The target was an ESAT-6-like protein from Streptomyces, a member of a family of small helical proteins. The binding site lay on its helices, where acidic, basic and polar side chains surround a few hydrophobic ones, and the binder was a nanobody. All structures and binding outcomes described here were predicted by computer, and none was measured.

Target sequence: MSDIDRGAKLEKLQKLYEAFQKKETEVRDLIHLLDGQANDSHGFWKGPGADRFRDEWREFKPQMNRLADSLGDAHKSAKNSHDRIEQATAR

Starting nanobody: QLQLVESGGGLVQPGGSLRLSCAASGFTFSNYAMAWVRQPHGKGLEYIATILALIDHPYYSDSVKGRFTISRDNAKNTLYLQMNSLKPEDTAMYYCARLNKYDLYEIDYKGQGTQVTVSS

A model of the two together, with the target as the first chain:
Amino acid sequence: MSDIDRGAKLEKLQKLYEAFQKKETEVRDLIHLLDGQANDSHGFWKGPGADRFRDEWREFKPQMNRLADSLGDAHKSAKNSHDRIEQATAR
Amino acid sequence: QLQLVESGGGLVQPGGSLRLSCAASGFTFSNYAMAWVRQPHGKGLEYIATILALIDHPYYSDSVKGRFTISRDNAKNTLYLQMNSLKPEDTAMYYCARLNKYDLYEIDYKGQGTQVTVSS
Repeated sequence: MSDIDRGAKLEKLQKLYEAFQKKETEVRDLIHLLDGQANDSHGFWKGPGADRFRDEWREFKPQMNRLADSLGDAHKSAKNSHDRIEQATAR
Repeated sequence: QLQLVESGGGLVQPGGSLRLSCAASGFTFSNYAMAWVRQPHGKGLEYIATILALIDHPYYSDSVKGRFTISRDNAKNTLYLQMNSLKPEDTAMYYCARLNKYDLYEIDYKGQGTQVTVSS
């Protein structure tokens, strides 16, 4: 594998792990936006049905955070692989 | 090392304007929701403005809504607060804060602050 091919591989790996980190952030922004809207609904929507909806969101929110965590874990795994290859080829 | 460094505070007359800046380093700025919080002398912290990491959706407390504008430049790792129509009640130490990624009501890290004093 030439130095040029090795450099291109590392650049592609970097774009990959950056993509996963960006998607983790996007999912967390989505969670925060929806959580704010669900909380704001107290101002216009009341009653047992409304309370049930907000309770269901509160129970669902941790599932979405686990999805974001998994994207973060994938980012870390790909970055660690990139860094190991980079360090090995620098010797 | 994680750092948040606020600047732009000072003494200003009522009705005046100030622009605060916060330079972030030591973490990936674009991954975090950020806030401005303030503490008047002898009082507790007040959340005054928040902004999400990537989505352009700011939140403002009622005390500053319509007068203050939060913004960020992720390419420059900088958070801003434009403060217009300043009142004596706005006198406080102003802090740049990085918010917890699970809960925007929890601060992970707060800078040292910049003093804003509004008086005649």

Residues are numbered sequentially along each chain, without an antibody numbering scheme. At the start, all three of the binder's recognition loops (CDRs) reached the target. In CDR1, Asn31 met target Gln21 and Thr25. In CDR2, the backbone of Ala53, Leu54 and Ile55 hydrogen-bonded to target Asp29, and His57 rested on target Leu33. In CDR3, Lys101, Tyr102 and Leu104 between them engaged target Glu24, Arg28, His32, Asn65 and Asp69.

The first candidate, p.Asn31Ser + p.Leu104Ile, was predicted to strengthen binding and became the running best. Asn31 had leaned on target Gln21 and hydrogen-bonded to Thr25, whereas the shorter serine only grazed them. Isoleucine kept leucine's contact with target His32, and binder Leu54 lost its contact with target Glu26. These contacts do not explain the gain.

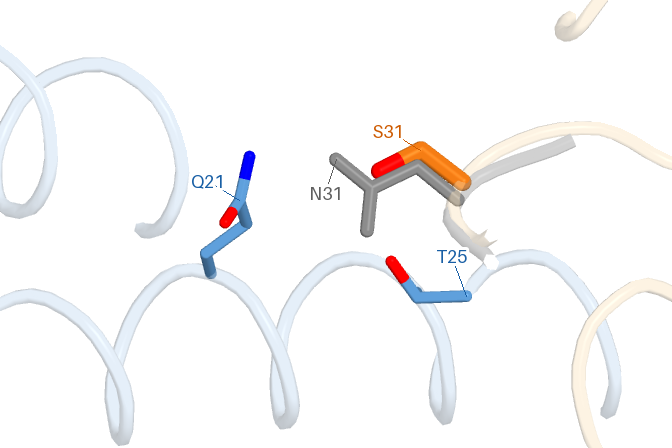
The edit p.Asn31Ser beside target Gln21 and Thr25, with the old side chain gray, the new one orange and target residues blue. These views use one predicted model apiece and draw its polar contacts as dashes; the text goes by what most predictions agree on, which may be fewer bonds.

Next, p.Ser30Tyr + p.Leu52Met was predicted to weaken binding and was set aside. In CDR1, Tyr30 traded serine's faint touch on target Thr25 for a hydrogen bond to Gln21. In CDR2, Met52 kept leucine's packing against target Asp29 and His32 and also reached Leu33, while binder Leu54 regained target Glu26. Added contacts therefore did not guarantee a better design, and the cause of the loss was unclear.

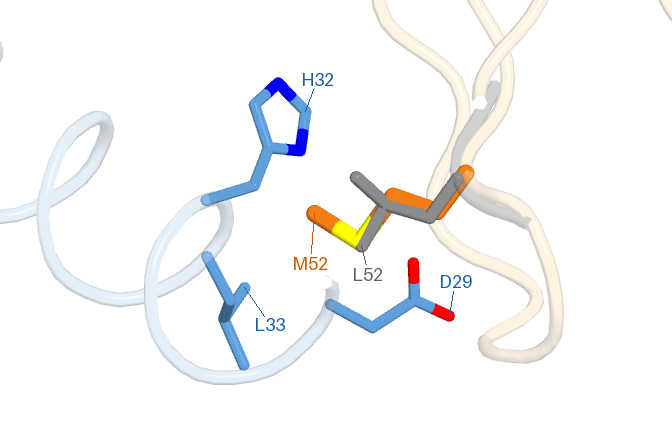
The edit p.Leu52Met with target Asp29, His32 and Leu33.

The pair p.Leu52Tyr + p.Tyr105Val was predicted to weaken binding greatly. Leu52 had lain against target Asp29 and His32, and Tyr105 in CDR3 had hydrogen-bonded to target Asn39. The candidate could not be placed reliably on the target, so its new contacts were unknown. An aromatic ring may have fitted poorly at 52, and valine's side chain cannot form a hydrogen bond.

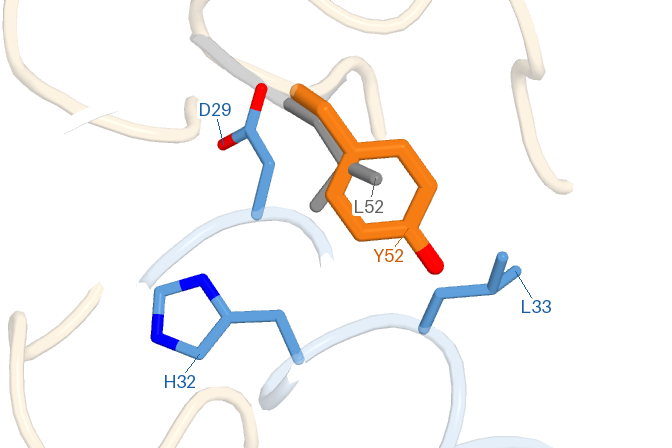
The edit p.Leu52Tyr near target Asp29, His32 and Leu33.

With p.Leu52Phe + p.Ala53Gly + p.Ile55Lys, predicted binding weakened sharply. All three original residues had contacted target Asp29, with Ala53 and Ile55 using backbone hydrogen bonds. No dependable arrangement emerged after the edits. Backbone NH groups can cradle a carboxylate when a loop holds the proper shape, and flexible glycine or its new neighbors may have disturbed that shape.

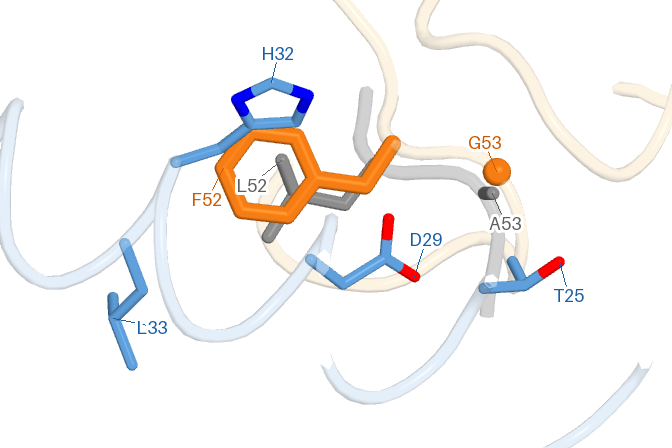
The edits p.Leu52Phe + p.Ala53Gly with target Thr25, Asp29, His32 and Leu33.

Combining p.Leu52Asp + p.Ile104Leu was also predicted to weaken binding severely. Both replaced residues had rested on target His32, and Leu52 on Asp29 as well, but the new binding geometry was uncertain. Since leucine at 104 had been tolerated in the starting design, suspicion fell on Asp52, which would put a negative charge beside the target's own aspartate.

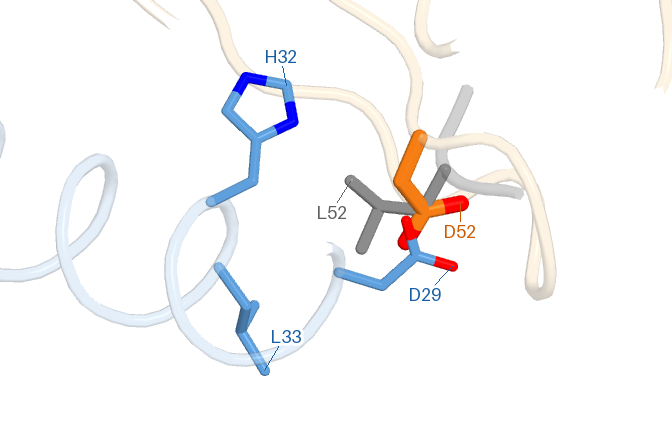
The edit p.Leu52Asp beside target Asp29, His32 and Leu33.

Much weaker binding was predicted for p.Leu52Lys + p.Lys101Tyr. Lys101 had lain along target Arg28, despite their like charges, and made a backbone hydrogen bond to His32. Lysine at 52 might seem a natural partner for target Asp29, yet the candidate found no convincing placement. Either the loss of leucine's packing or the ring at 101 could have been responsible.

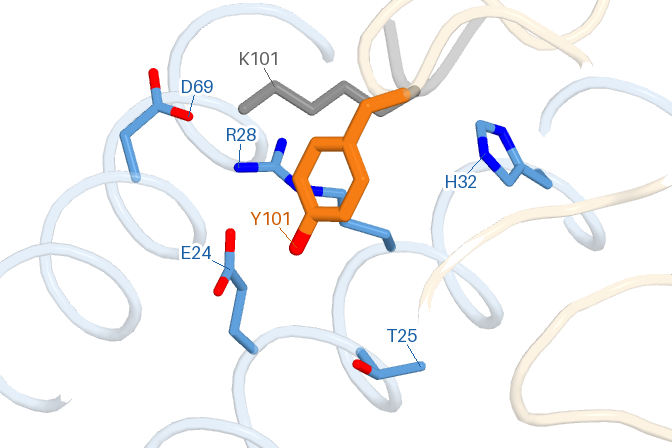
The edit p.Lys101Tyr, overlaid on the earlier design's pose, with target Glu24, Arg28 and His32.

The candidate p.Thr28Val + p.Ala53Tyr was predicted to weaken binding by a wide margin. Binder Thr28 had only brushed target Gln21, whereas Ala53 belonged to the turn holding target Asp29. The new contacts could not be established. A plausible inference is that tyrosine was too large for a position where the backbone came so close to the helix.

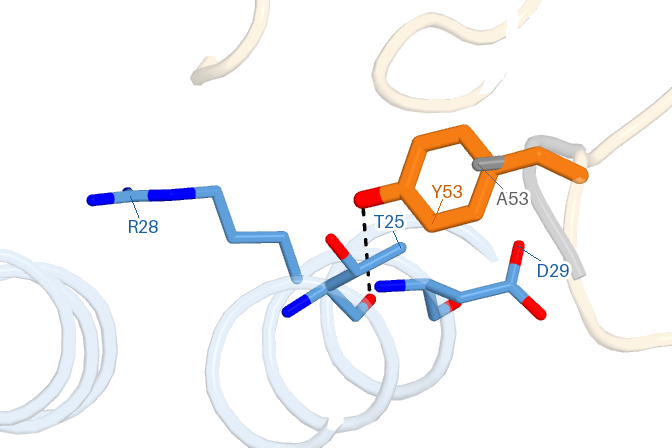
The edit p.Ala53Tyr with target Thr25, Arg28 and Asp29.

For p.Leu52Asn + p.Ile55Tyr, the prediction was again far weaker binding. Leu52 and Ile55 had both set branched hydrocarbon side chains against target Asp29. A polar amide and a broad ring may have failed to reproduce that fit, though there was no trustworthy complex to inspect.

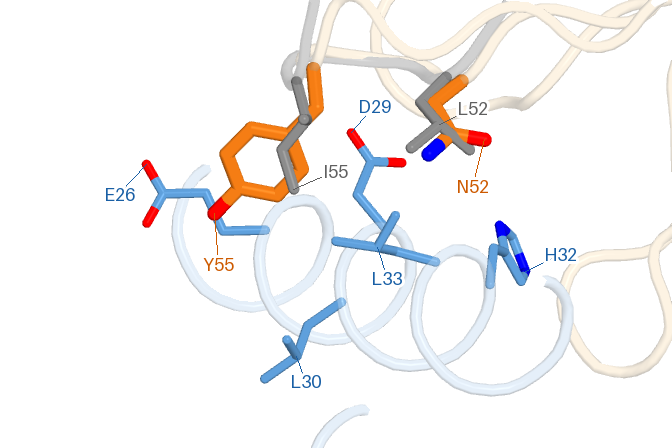
The edits p.Leu52Asn + p.Ile55Tyr among target Glu26, Asp29, Leu30, His32 and Leu33.

Together, p.Leu52Lys + p.Leu54Ile + p.Tyr102Trp were predicted to weaken binding drastically. Besides Leu52's packing, the edits put at risk Leu54's contacts with target Thr25 and Asp29 and Tyr102's with target Asn65 and Asp69. The binder's position became uncertain. Isoleucine branches closer to the backbone than leucine, and tryptophan lacks tyrosine's hydroxyl, so any of the three edits could have contributed.

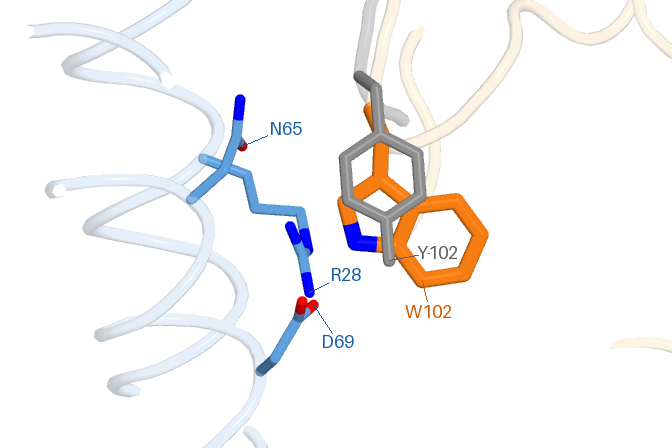
The edit p.Tyr102Trp, overlaid on the earlier design's pose, with target Arg28, Asn65 and Asp69.

Predicted binding weakened steeply with p.Ala53Asp + p.Asn100Gln. Asn100 in CDR3 had scarcely reached target His32, while Ala53 had bonded to target Asp29 through its backbone. No reliable complex resulted. Repulsion between the two aspartates was a reasonable explanation, as was simple crowding at 53.

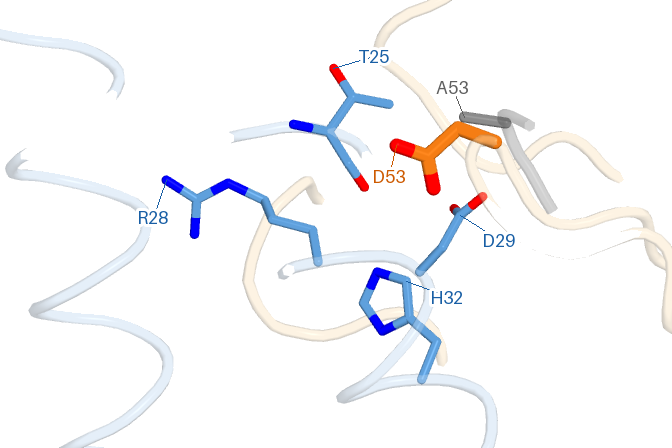
The edit p.Ala53Asp, overlaid on the earlier design's pose, with target Thr25, Arg28, Asp29 and His32.

The set p.Ser31Gln + p.Ala53Asn + p.Leu54Thr was likewise predicted to weaken binding greatly. Ser31 had made only glancing contacts, but Ala53 and Leu54 had both held target Asp29, and Leu54 had covered Thr25. Where the replacements sat was unresolved. Asparagine may have crowded the turn even without a charge, and threonine offered less hydrophobic surface than leucine.

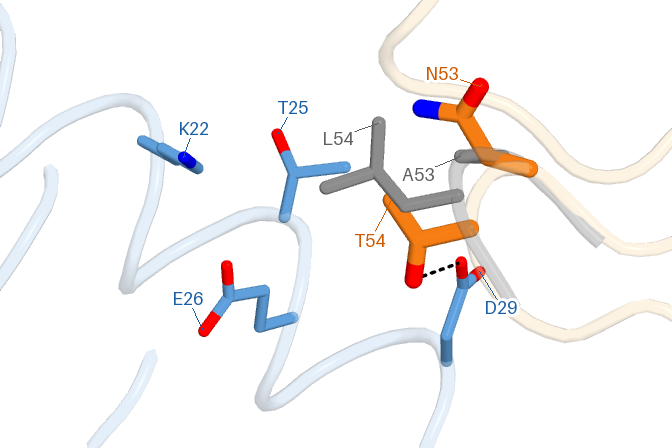
The edits p.Ala53Asn + p.Leu54Thr with target Lys22, Thr25, Glu26 and Asp29.

The CDR3 edits p.Ile104Leu + p.Tyr105Lys + p.Asp108Glu were predicted to strengthen binding, giving a new running best. The restored Leu104 lay against target His32, as isoleucine had, and binder Leu54 recovered its contact with target Glu26. Tyr105's hydrogen bond to target Asn39 disappeared, and neither Lys105 nor either residue at 108 made a lasting target contact. That bond was evidently dispensable here, but the contacts gave no clear reason for the gain.

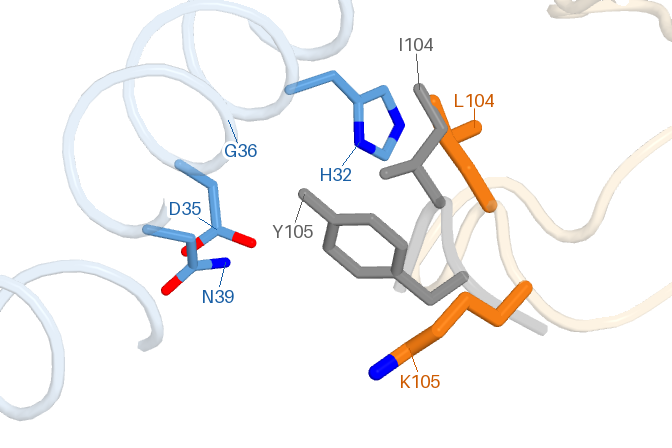
The edits p.Ile104Leu + p.Tyr105Lys with target His32, Asp35, Gly36 and Asn39.

Made on that design, p.Ala53Lys + p.Leu104Asn was predicted to weaken binding severely. The edits altered the turn around target Asp29 and removed the hydrophobic side chain on target His32, leaving no credible placement. Acidic, neutral and basic replacements at 53 had now all appeared in poor candidates, suggesting that size or loop shape mattered more than charge.

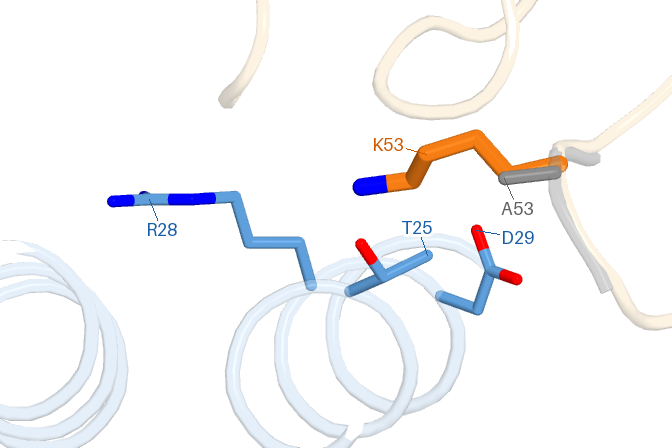
The edit p.Ala53Lys near target Thr25, Arg28 and Asp29.

With p.Pro58Lys + p.Asp103Ser, binding was predicted to strengthen, and both edits joined the running best. Position 58, at the end of CDR2, had no persistent target contact before or after. Ser103 skimmed target His32 just as aspartate had, and binder Leu54 again lost target Glu26. The contacts left the gain unexplained, although both edits made the binder more positive, which might suit the site's acidic residues.

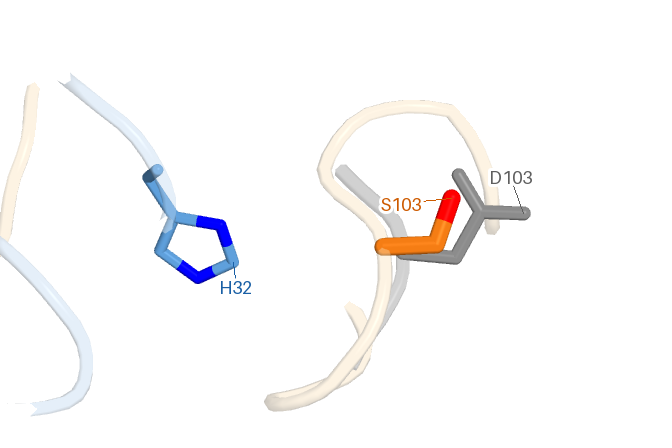
The edit p.Asp103Ser beside target His32.

The pair p.Lys101Leu + p.Tyr102Thr was predicted to weaken binding. Leu101 kept the packing against target Arg28 and the backbone hydrogen bond to His32 while removing the like-charge pairing, which looked helpful. Thr102, however, touched only target Asn65, losing tyrosine's packing and hydrogen bond with Asp69. The shorter reach at 102 was the likelier cause, though neither edit was tested alone.

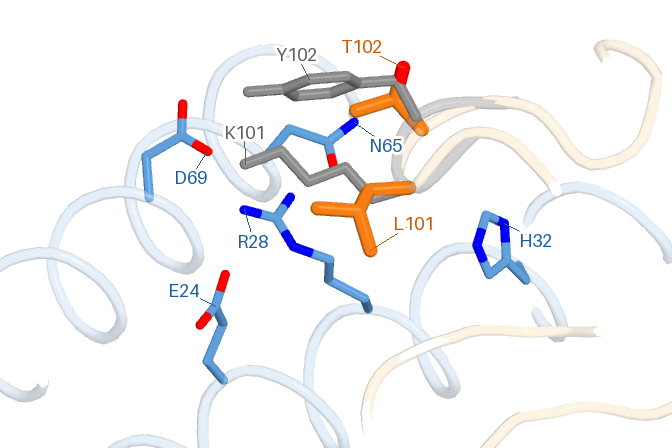
The edits p.Lys101Leu + p.Tyr102Thr with target Glu24, Arg28, His32, Asn65 and Asp69.

Far weaker binding was predicted for p.Ala53Asn + p.Leu104Val. Ala53 had bonded to target Asp29 and Leu104 had covered His32, but their replacements could not be located with confidence. Valine may have been too short, and asparagine fitted the pattern of trouble whenever Ala53 changed.

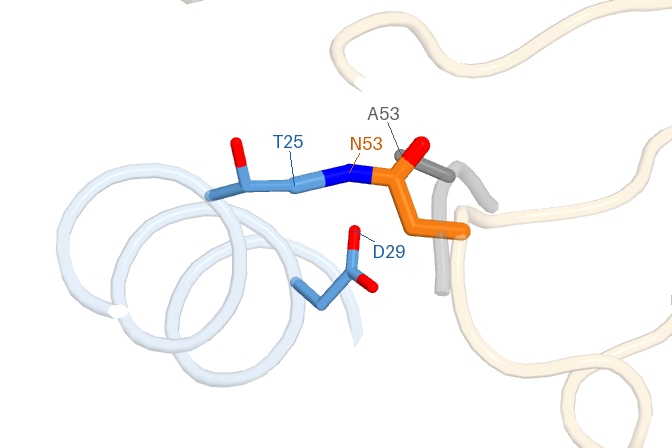
The edit p.Ala53Asn with target Thr25 and Asp29.

The candidate p.Ser31Asn + p.Ser103Asp + p.Glu108Asp, which restored three starting residues, was predicted to weaken binding. Asn31 recovered its packing against target Gln21 and its hydrogen bond to Thr25. Position 103 still only grazed target His32, and 108 still had no stable partner. The contacts did not account for the loss, which supported keeping Ser31, Ser103 and Glu108 as a group without showing which mattered.

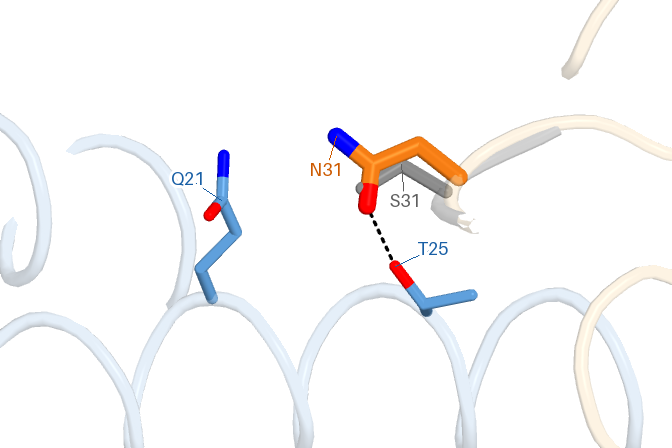
The edit p.Ser31Asn beside target Gln21 and Thr25.

The best design overall carried p.Asn31Ser + p.Pro58Lys + p.Asp103Ser + p.Tyr105Lys + p.Asp108Glu, with position 104 back at leucine. It was predicted to bind far more strongly than the starting nanobody, and its interface was modelled with moderate confidence.

Final nanobody: QLQLVESGGGLVQPGGSLRLSCAASGFTFSSYAMAWVRQPHGKGLEYIATILALIDHKYYSDSVKGRFTISRDNAKNTLYLQMNSLKPEDTAMYYCARLNKYSLKEIEYKGQGTQVTVSS

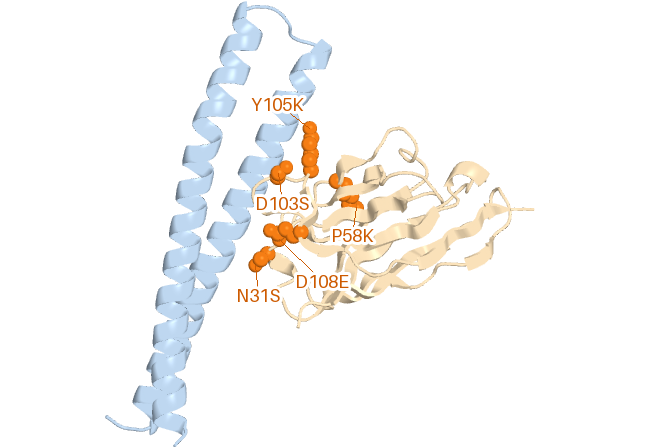
The whole final complex, with the target pale blue, the binder pale orange and side chains that differ from the start as orange spheres.

Against this target, the predictions favored a binder whose CDR2 backbone at 53 to 55 held target Asp29. That turn carried a small alanine at 53 among branched hydrophobic residues: Leu52 against target Asp29 and His32, Leu54 against Thr25, and Ile55 against Asp29, with binder His57 nearby on target Leu33. In CDR3, they favored a side chain at 101 able to lie along target Arg28 while its backbone bonded to His32, a tyrosine at 102 reaching target Asn65 and Asp69, and leucine or isoleucine at 104 over target His32.

The predictions argued against replacing binder Leu52 or Ala53 or shortening Tyr102, although such edits were always tested alongside others. They also gave no reason to chase extra hydrogen bonds from CDR1. The predicted gains came from grouped edits around a preserved core, which left small serines at 31 and 103, lysines at 58 and 105, and glutamate at 108.